# Editing a helical minibinder against restriction endonuclease subunit S

A loop tryptophan sits beside a largely nonpolar helical surface on the target, restriction endonuclease subunit S from the Terrabacteria group. A 77-residue minibinder lays two helices across this site. All structures and binding changes here are computed predictions, not measurements.

Target sequence: MNGIERCIDDEIPFEIPDSWCWTRIGTIFTLQAGKNISAAEIEETFQSDLYPCYGGNGIRGFVNRANRIGDYPIIGRQGALCGNINRATGEFYATEHAVCVETFCNIDVTWACFFLEALNLNQYATATAQPGLAVANINTVLIPVPPSAEQKRIKNKIEVLLPVIKIL

Starting binder: NEEERKEALEIIMKKLNEEVEEVNELLEKMEEARKAGGKKNKKEIKKAEQEYSEKKGELIIIQMTVFKFIKKQLKKR

This is the structural model for those sequences.
């Protein structure tokens, strides 16, 4: 209940269609932070035999091994920009500050990225000296989930505007 | 490129307004169904209500997301 109220009160007040459902993020997604890696292992420059290394705000650099393969929204969970959303596709390495969002078969990954972006997850960050975004807190956030056809319509309409927004 | 930015903003607002107009048309359709309907028209009223509700929900998500991306873009400047 608190997750629903925070999500609705923080972003928009609205009732959802009968065909949509309120669900907790932790119910429909699996959130898994990656594993620590030494800064000495991270190269700054891309090379064809290296993998992207995701940290607290997108790619930190490139490393010689992957610990993930697939297509995931990535939530950065540490630092001033915690709550940021990136997308990792293919083979990559996720550090302990990069939370992979595993979606299930009826959830469009692009829609998930857009929706997670709109949530402003940084509002759930803790600690003032070293801001952090606890997976346990994110898991409790309630979100409205439309049927797959509506997810695609919303995604397509947003995608059309992204190039125009970049001109601003 | 200030002119390009003004044109881009106009394009974005026009597209969002088209979505708003579509929701307003569905609202009018729903209100007309309610005025015309008696007990025999319950199914038509329910369908109109559902179409309105669905399109309104989509508009809200689109607006939230687009405005978030606009804010991010403007902060880069």
């Amino acid at each position: 209940m608190n997750g629903i109220e925070r999500c609705i009160d923080d972003e928009i007040p609205f009732e959802i269609p009968d065909s949509w459902c309120w669900t907790r993020i932790g119910t429909i997604f699996t959130l898994q932070a990656g594993k620590n890696i030494s800064a000495a292992e991270i190269e700054e420059t891309f090379q064809s035999d290296l993998y992207p290394c995701y940290g607290g705000n997108g790619i930190r650099g490139f490393v010689n091994r992957a610990n993930r393969i697939g297509d995931y929204p990535i939530i950065g969970r540490q630092g001033a920009l915690c709550g940021n959303i990136n997308r990792a596709t293919g083979e990559f390495y996720a550090t302990e500050h990069a939370v992979c969002v595993e979606t299930f078969c009826n959830i469009d990954v692009t829609w998930a990225c857009f929706f997670l972006e709109a949530l402003n997850l940084n509002q759930y960050a803790t600690a003032t000296a070293q801001p952090g975004l606890a997976v346990a807190n994110i898991n409790t956030v309630l979100i409205p989930v439309p049927p797959s056809a509506e997810q695609k319509r919303i995604k397509n309409k947003i995608e059309v505007l992204l190039p125009v927004i970049k001109i601003l | 490129n200030e002119e390009e930015r003004k044109e881009a903003l106009e394009i974005i607002m026009k597209k969002l307004n088209e979505e708003v107009e579509e929701v307003n048309e569905l609202l009018e359709k729903m209100e007309e169904a309610r005025k015309a309907g008696g007990k025999k028209n319950k199914k038509e009223i329910k369908k109109a209500e559902q179409e309105y509700s669905e399109k309104k929900g989509e508009l809200i998500i689109i607006q939230m997301t687009v405005f978030k991306f606009i804010k991010k873009q403007l902060k880069k400047r």

Each variant is built on and compared with the current lead, the best design so far. Edited residues belong to the binder, and the partners they contact belong to the target.

## 1. Position 19

Our model estimates that aspartate in place of Glu19 leaves binding about unchanged. This first-helix residue loses its packing on the target's Lys157 but keeps the salt bridge, suggesting that charge matters more than length. The starting design remains the current lead.

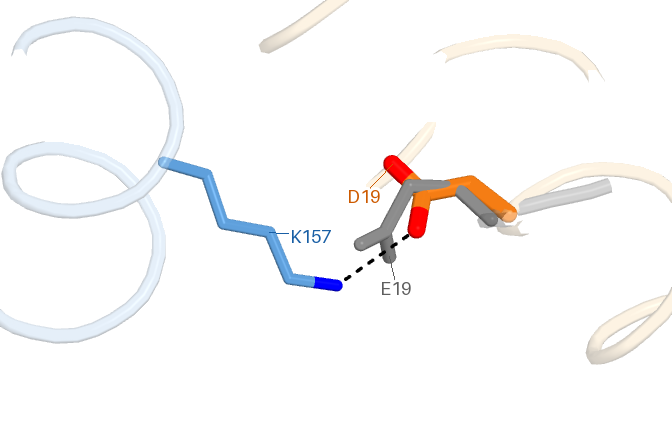
Aspartate in place of Glu19 near Lys157, with the old side chain gray, the new one orange and target residues blue. Only one of the repeated predictions is pictured each time, with dashes for its possible hydrogen bonds; a bond that most other predictions lack is treated as absent in the text.

## 2. Positions 61 and 70

Tyrosine in place of Ile61 with valine in place of Ile70, both on the second helix, is predicted to reduce affinity. Tyr61 retains packing on Trp20, Phe115 and Ile154 and adds a hydrogen bond to the Pro144 backbone, while Val70 still touches Ile165 and Leu168. These contacts do not explain the decline, though the ring may crowd its pocket.

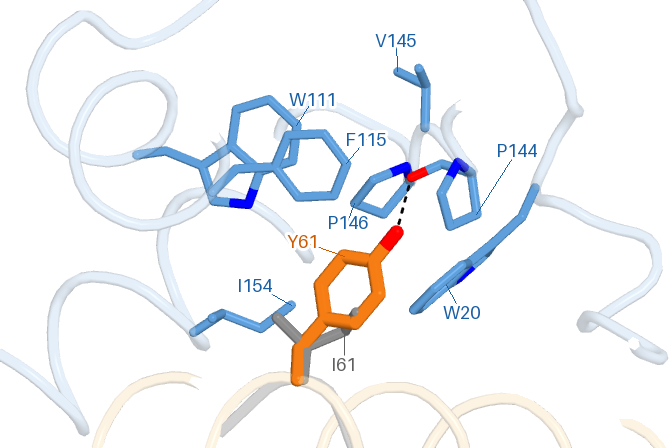
Tyrosine in place of Ile61 among Trp20, Phe115, Pro144 and Ile154.

## 3. Positions 4 and 12

With methionine in place of Glu4 and glutamate in place of Ile12, predicted affinity falls far behind the current lead. No reliable bound arrangement emerges. Glu4 only grazes Ile167, whereas Ile12 rests on Val164, Ile165 and Leu168, so a charge on that nonpolar patch is the likelier cause.

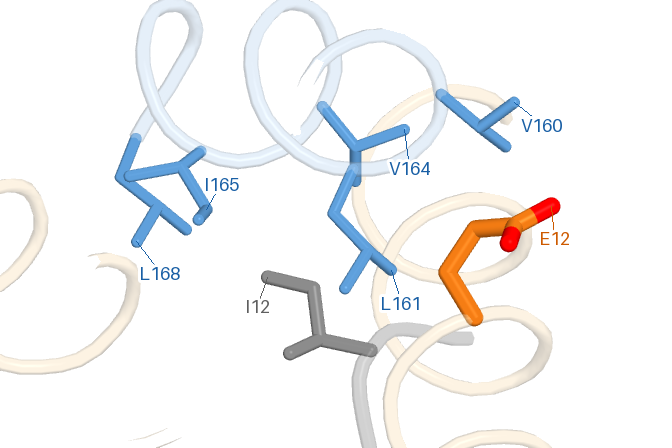
Glutamate in place of Ile12 near Val164, Ile165 and Leu168.

## 4. Positions 62 and 66

With methionine in place of Ile62 and phenylalanine in place of Val66, binding is presumably reduced. Met62 keeps Lys157 but loses Ile158, which Phe66 now touches alongside Leu161. The original branched side chains may fit this helix face more closely.

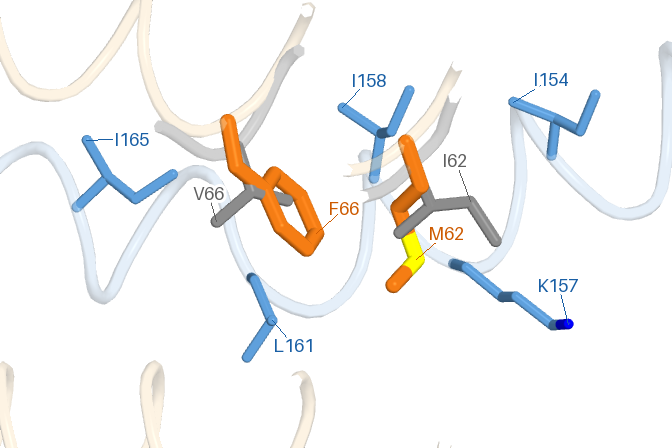
Methionine in place of Ile62 and phenylalanine in place of Val66 near Lys157, Ile158 and Leu161.

## 5. Positions 58 and 69

Isoleucine in place of Glu58 with leucine in place of Phe69 is a predicted loss for binding. Ile58 still packs on Ile154 but gives up the salt bridge to Arg153, and Leu69 no longer reaches Leu162. This variant cannot separate the two effects.

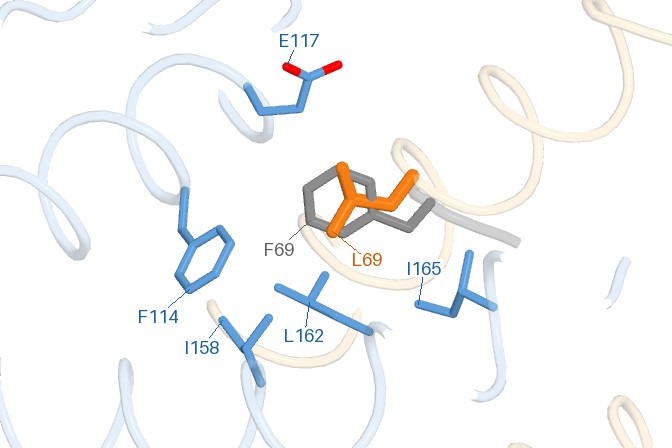
Leucine in place of Phe69 near Phe114, Glu117, Leu162 and Ile165.

## 6. Positions 61 and 70

Our model estimates that glutamine in place of Ile61 with valine in place of Ile70 boosts binding. Gln61 preserves the pocket packing and hydrogen-bonds to both Trp111 and the Pro144 backbone. Variant 2 also carries Val70, so glutamine outperforms tyrosine here, plausibly because a slim amide satisfies polar groups within the pocket. Both edits enter the current lead.

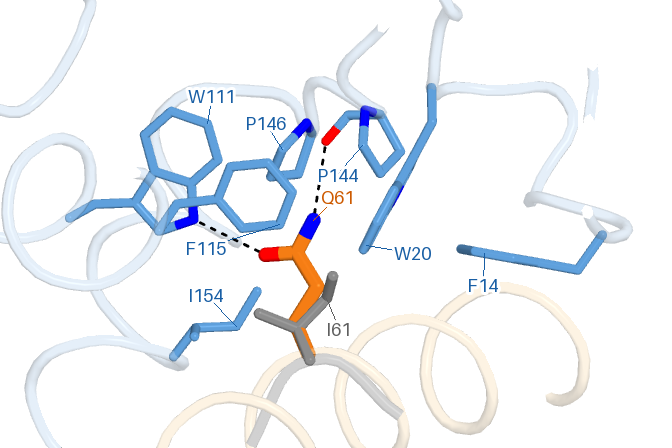
Glutamine in place of Ile61 among Trp20, Trp111, Phe115 and Pro144.

## 7. Positions 54 and 62

Arginine in place of Glu54 with alanine in place of Ile62 is predicted to reduce affinity sharply. The binder's placement becomes uncertain. In the current lead, Glu54 hydrogen-bonds to Ser19, and Ile62 covers Ile154, Lys157 and Ile158. Disrupting either could be responsible.

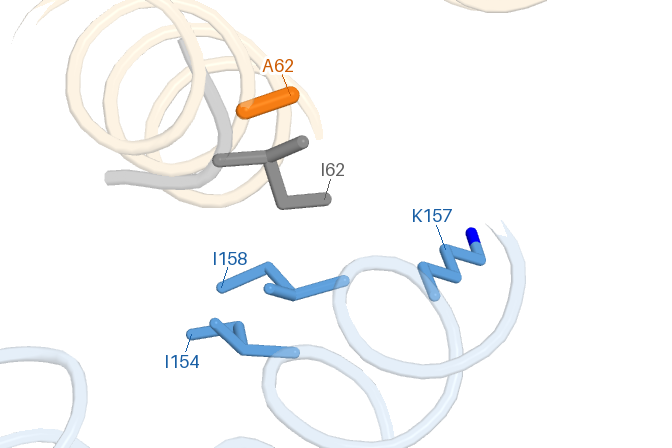
Alanine in place of Ile62, overlaid on the earlier pose near Ile154, Lys157 and Ile158.

## 8. Position 58

With isoleucine in place of Glu58 alone, computed affinity comes out far behind. The model finds no dependable pose. Although Glu58 lies near the like-charged Glu150, its salt bridge to Arg153 apparently outweighs that repulsion.

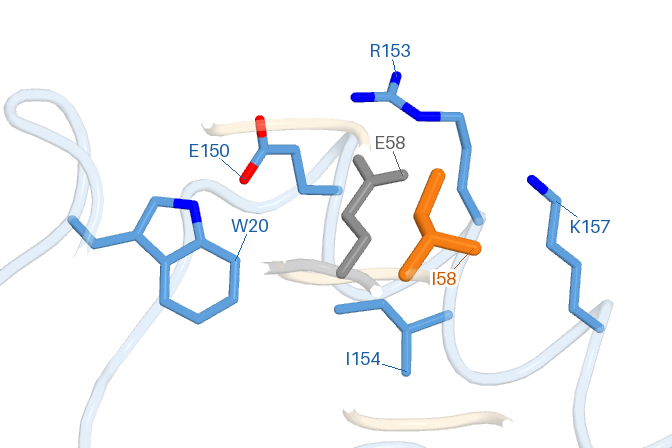
Isoleucine in place of Glu58, overlaid on the earlier pose near Glu150, Arg153 and Ile154.

## 9. Position 69

With leucine in place of Phe69, binding is expected to be enhanced. Leu69 keeps Ile165 but leaves Phe114, Glu117 and Leu162, so its contacts do not account for the gain. The result suggests that Ile58 caused the decline in variant 5. Leu69 joins the current lead.

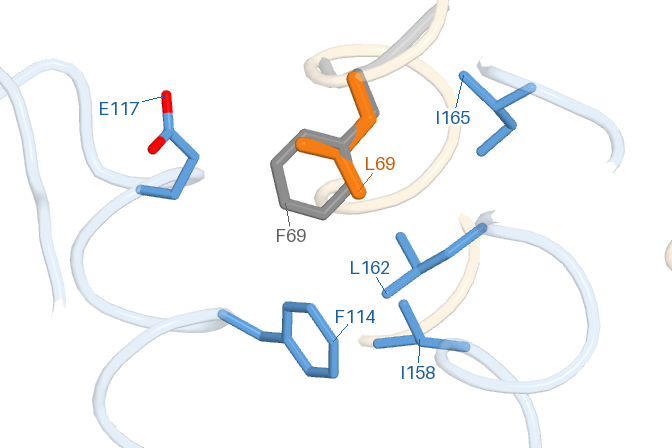
Leucine in place of Phe69 beside Phe114, Leu162 and Ile165.

## 10. Position 65

Aspartate in place of Thr65 is a large predicted loss for binding. No trustworthy complex results. Threonine packs on Phe114 and Ile158 and donates a hydrogen bond to the Phe114 backbone. A carboxylate cannot act as that donor and is probably costly to bury.

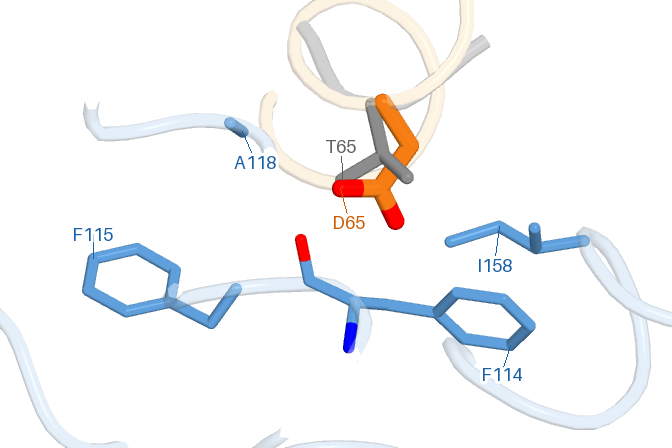
Aspartate in place of Thr65, overlaid on the earlier pose near Phe114 and Ile158.

## 11. Positions 15 and 72

Our model estimates that leucine in place of both Lys15 and Lys72 diminishes binding. Leu15 touches Leu161 as lysine does, while Leu72 trades a salt bridge with Glu117 for simple packing. The missing charge pair is a plausible cause, but it is not isolated.

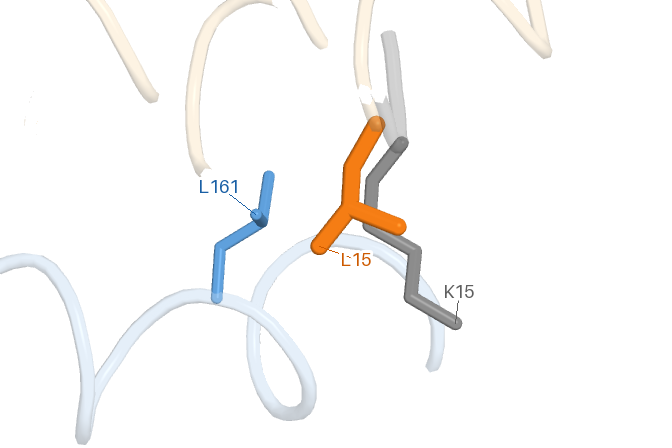
Leucine in place of Lys15 beside Leu161.

## 12. Positions 19 and 58

Alanine in place of Glu19 with methionine in place of Glu58 is predicted to lower affinity greatly. Ala19 has no lasting target contact, and Met58 merely rests against Arg153 and Ile154. The salt bridges to Lys157 and Arg153 both disappear, suggesting that nonpolar contact is a poor substitute along this basic stretch.

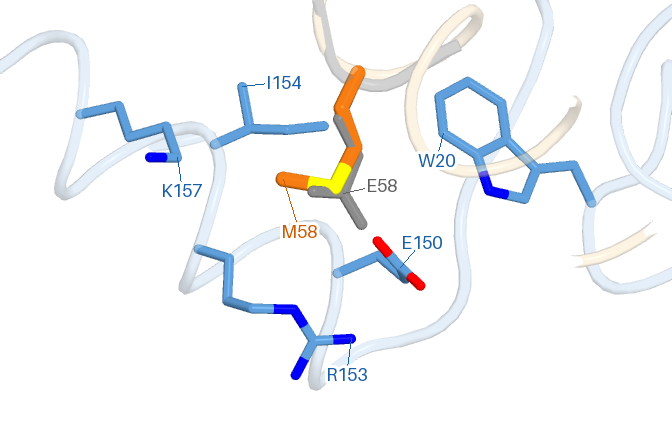
Methionine in place of Glu58 near Arg153, Ile154 and Lys157.

## 13. Positions 50 and 72

With asparagine in place of Gln50 and arginine in place of Lys72, modelled affinity comes out behind the current lead. Position 50 only brushes Asp18 either way, and Arg72 preserves the salt bridge to Glu117. The contacts offer no clear explanation.

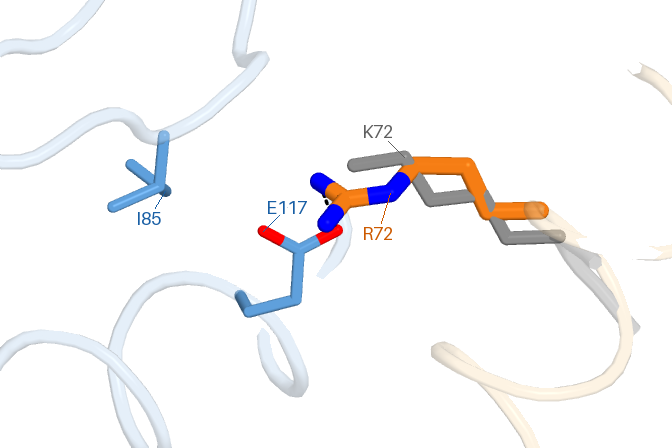
Arginine in place of Lys72 near Ile85 and Glu117.

## 14. Position 5

With threonine in place of Arg5, binding is predicted to be much reduced. Thr5 still touches the target's terminal Leu168, but the binder's Ile12 loses that contact. The binder's Thr65 and Lys68 also lose hydrogen bonds to the backbones of Phe114 and Glu117. The long arginine may help set how both helices sit.

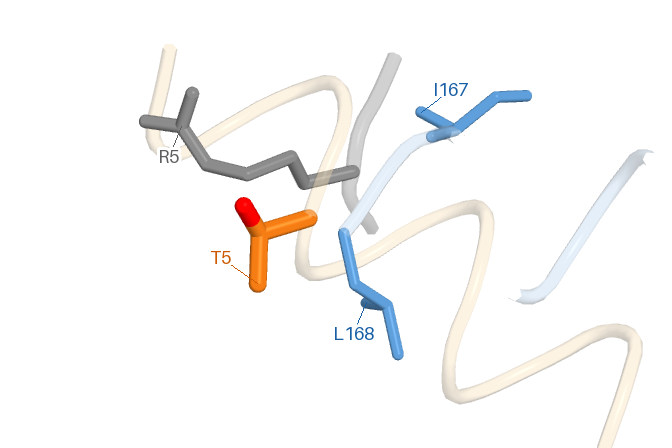
Threonine in place of Arg5 near Ile167 and Leu168.

## 15. Positions 8 and 19

Asparagine in place of Ala8 with aspartate in place of Glu19 is roughly binding-neutral in the prediction. Asn8 touches Val164 as well as Ile167, and Asp19 again pairs with Lys157. Both appear tolerated, but neither is carried forward.

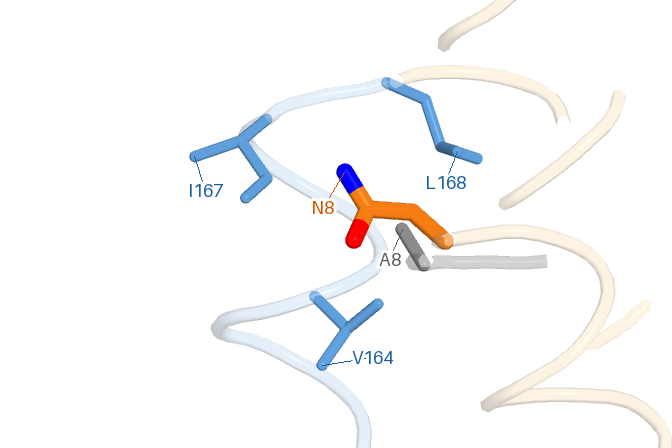
Asparagine in place of Ala8 near Val164, Ile167 and Leu168.

## 16. Positions 58 and 61

Our model estimates that leucine in place of Glu58 with tryptophan in place of Gln61 severely diminishes binding. The complex cannot be modelled with confidence. Leucine cannot form the Arg153 salt bridge, and tryptophan may overfill the pocket where glutamine bonds to Trp111 and Pro144. Either could suffice.

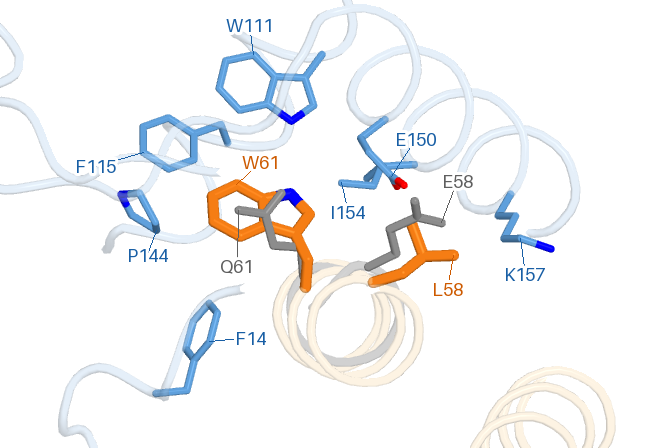
Leucine in place of Glu58 and tryptophan in place of Gln61 near Trp111, Pro144 and Ile154.

## 17. Positions 8 and 9

Aspartate in place of Ala8 with methionine in place of Leu9 is predicted to reduce affinity. Asp8 lies against Val164 and Ile167, the binder's Ile11 loses Val164, and position 9 still only skims Leu168. Since asparagine appears tolerated at position 8, the charge may be at fault, although Met9 could contribute.

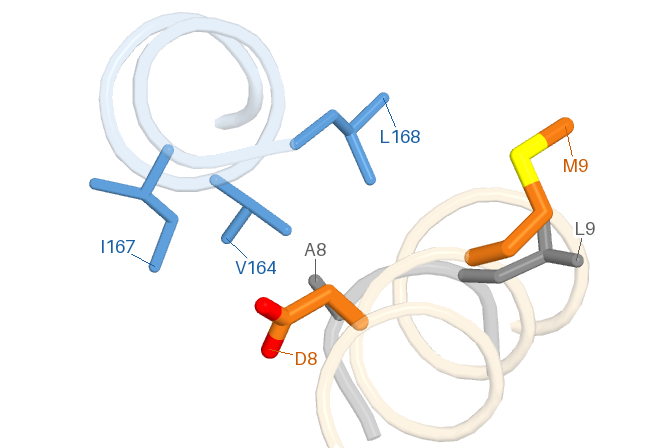
Aspartate in place of Ala8 and methionine in place of Leu9 near Val164, Ile167 and Leu168.

## 18. Positions 15 and 27

With tyrosine in place of Lys15 and arginine in place of Leu27, predicted affinity comes out ahead. Tyr15 keeps Leu161, extends onto Lys157 and Val160, and hydrogen-bonds to the Lys157 backbone. Position 27 makes no stable target contact before or after, so tyrosine is the likelier contributor, though it is not tested alone. Both edits are kept.

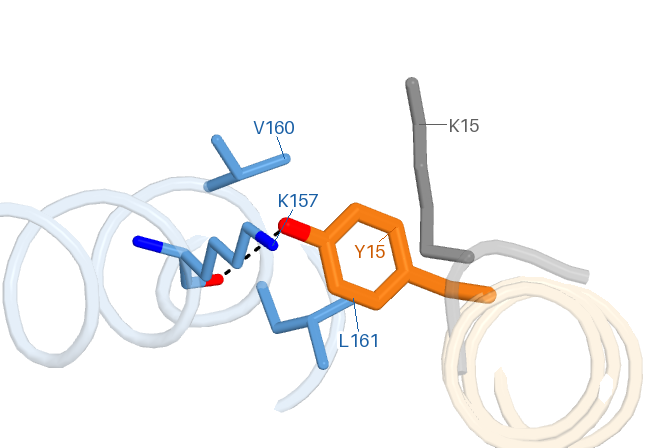
Tyrosine in place of Lys15 against Lys157, Val160 and Leu161.

## What the target favors in a binder

Variant 18 is the best design overall, carrying Tyr15, Arg27, Gln61, Leu69 and Val70. Its interface is modelled with confidence, and its predicted binding is far better than that of the starting design.

Final binder: NEEERKEALEIIMKYLNEEVEEVNELREKMEEARKAGGKKNKKEIKKAEQEYSEKKGELIQIQMTVFKLVKKQLKKR

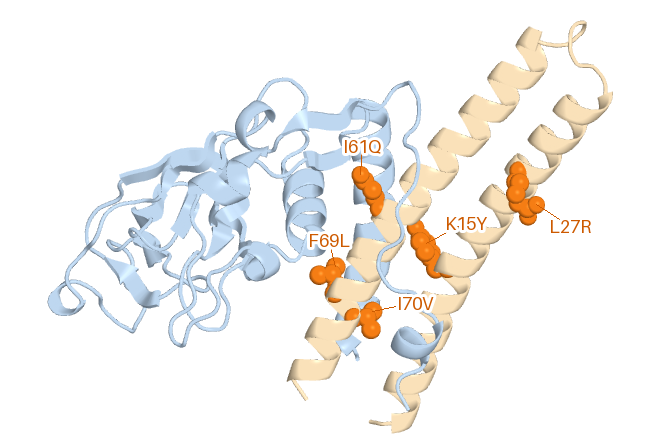
The final complex, with the target pale blue, the binder pale orange and side chains that differ from the start as orange spheres.

The predictions favor nonpolar cover for the target's last helix and terminal leucine, supplied by the binder's Ile12, Ile62, Val66, Leu69 and Val70. They favor polar groups that both pack and hydrogen-bond: glutamine at binder position 61, threonine at 65 and probably tyrosine at 15. Among charged binder residues, they support glutamate at 58 facing Arg153, either acid at 19 facing Lys157, arginine at 5 and, less certainly, lysine at 72 facing Glu117.

The predictions argue most clearly against a nonpolar residue at 58, aspartate at 65 and threonine at 5. Paired edits also caution against acids at 8 and 12, large rings at 61 and 66, and alanine or methionine at 62.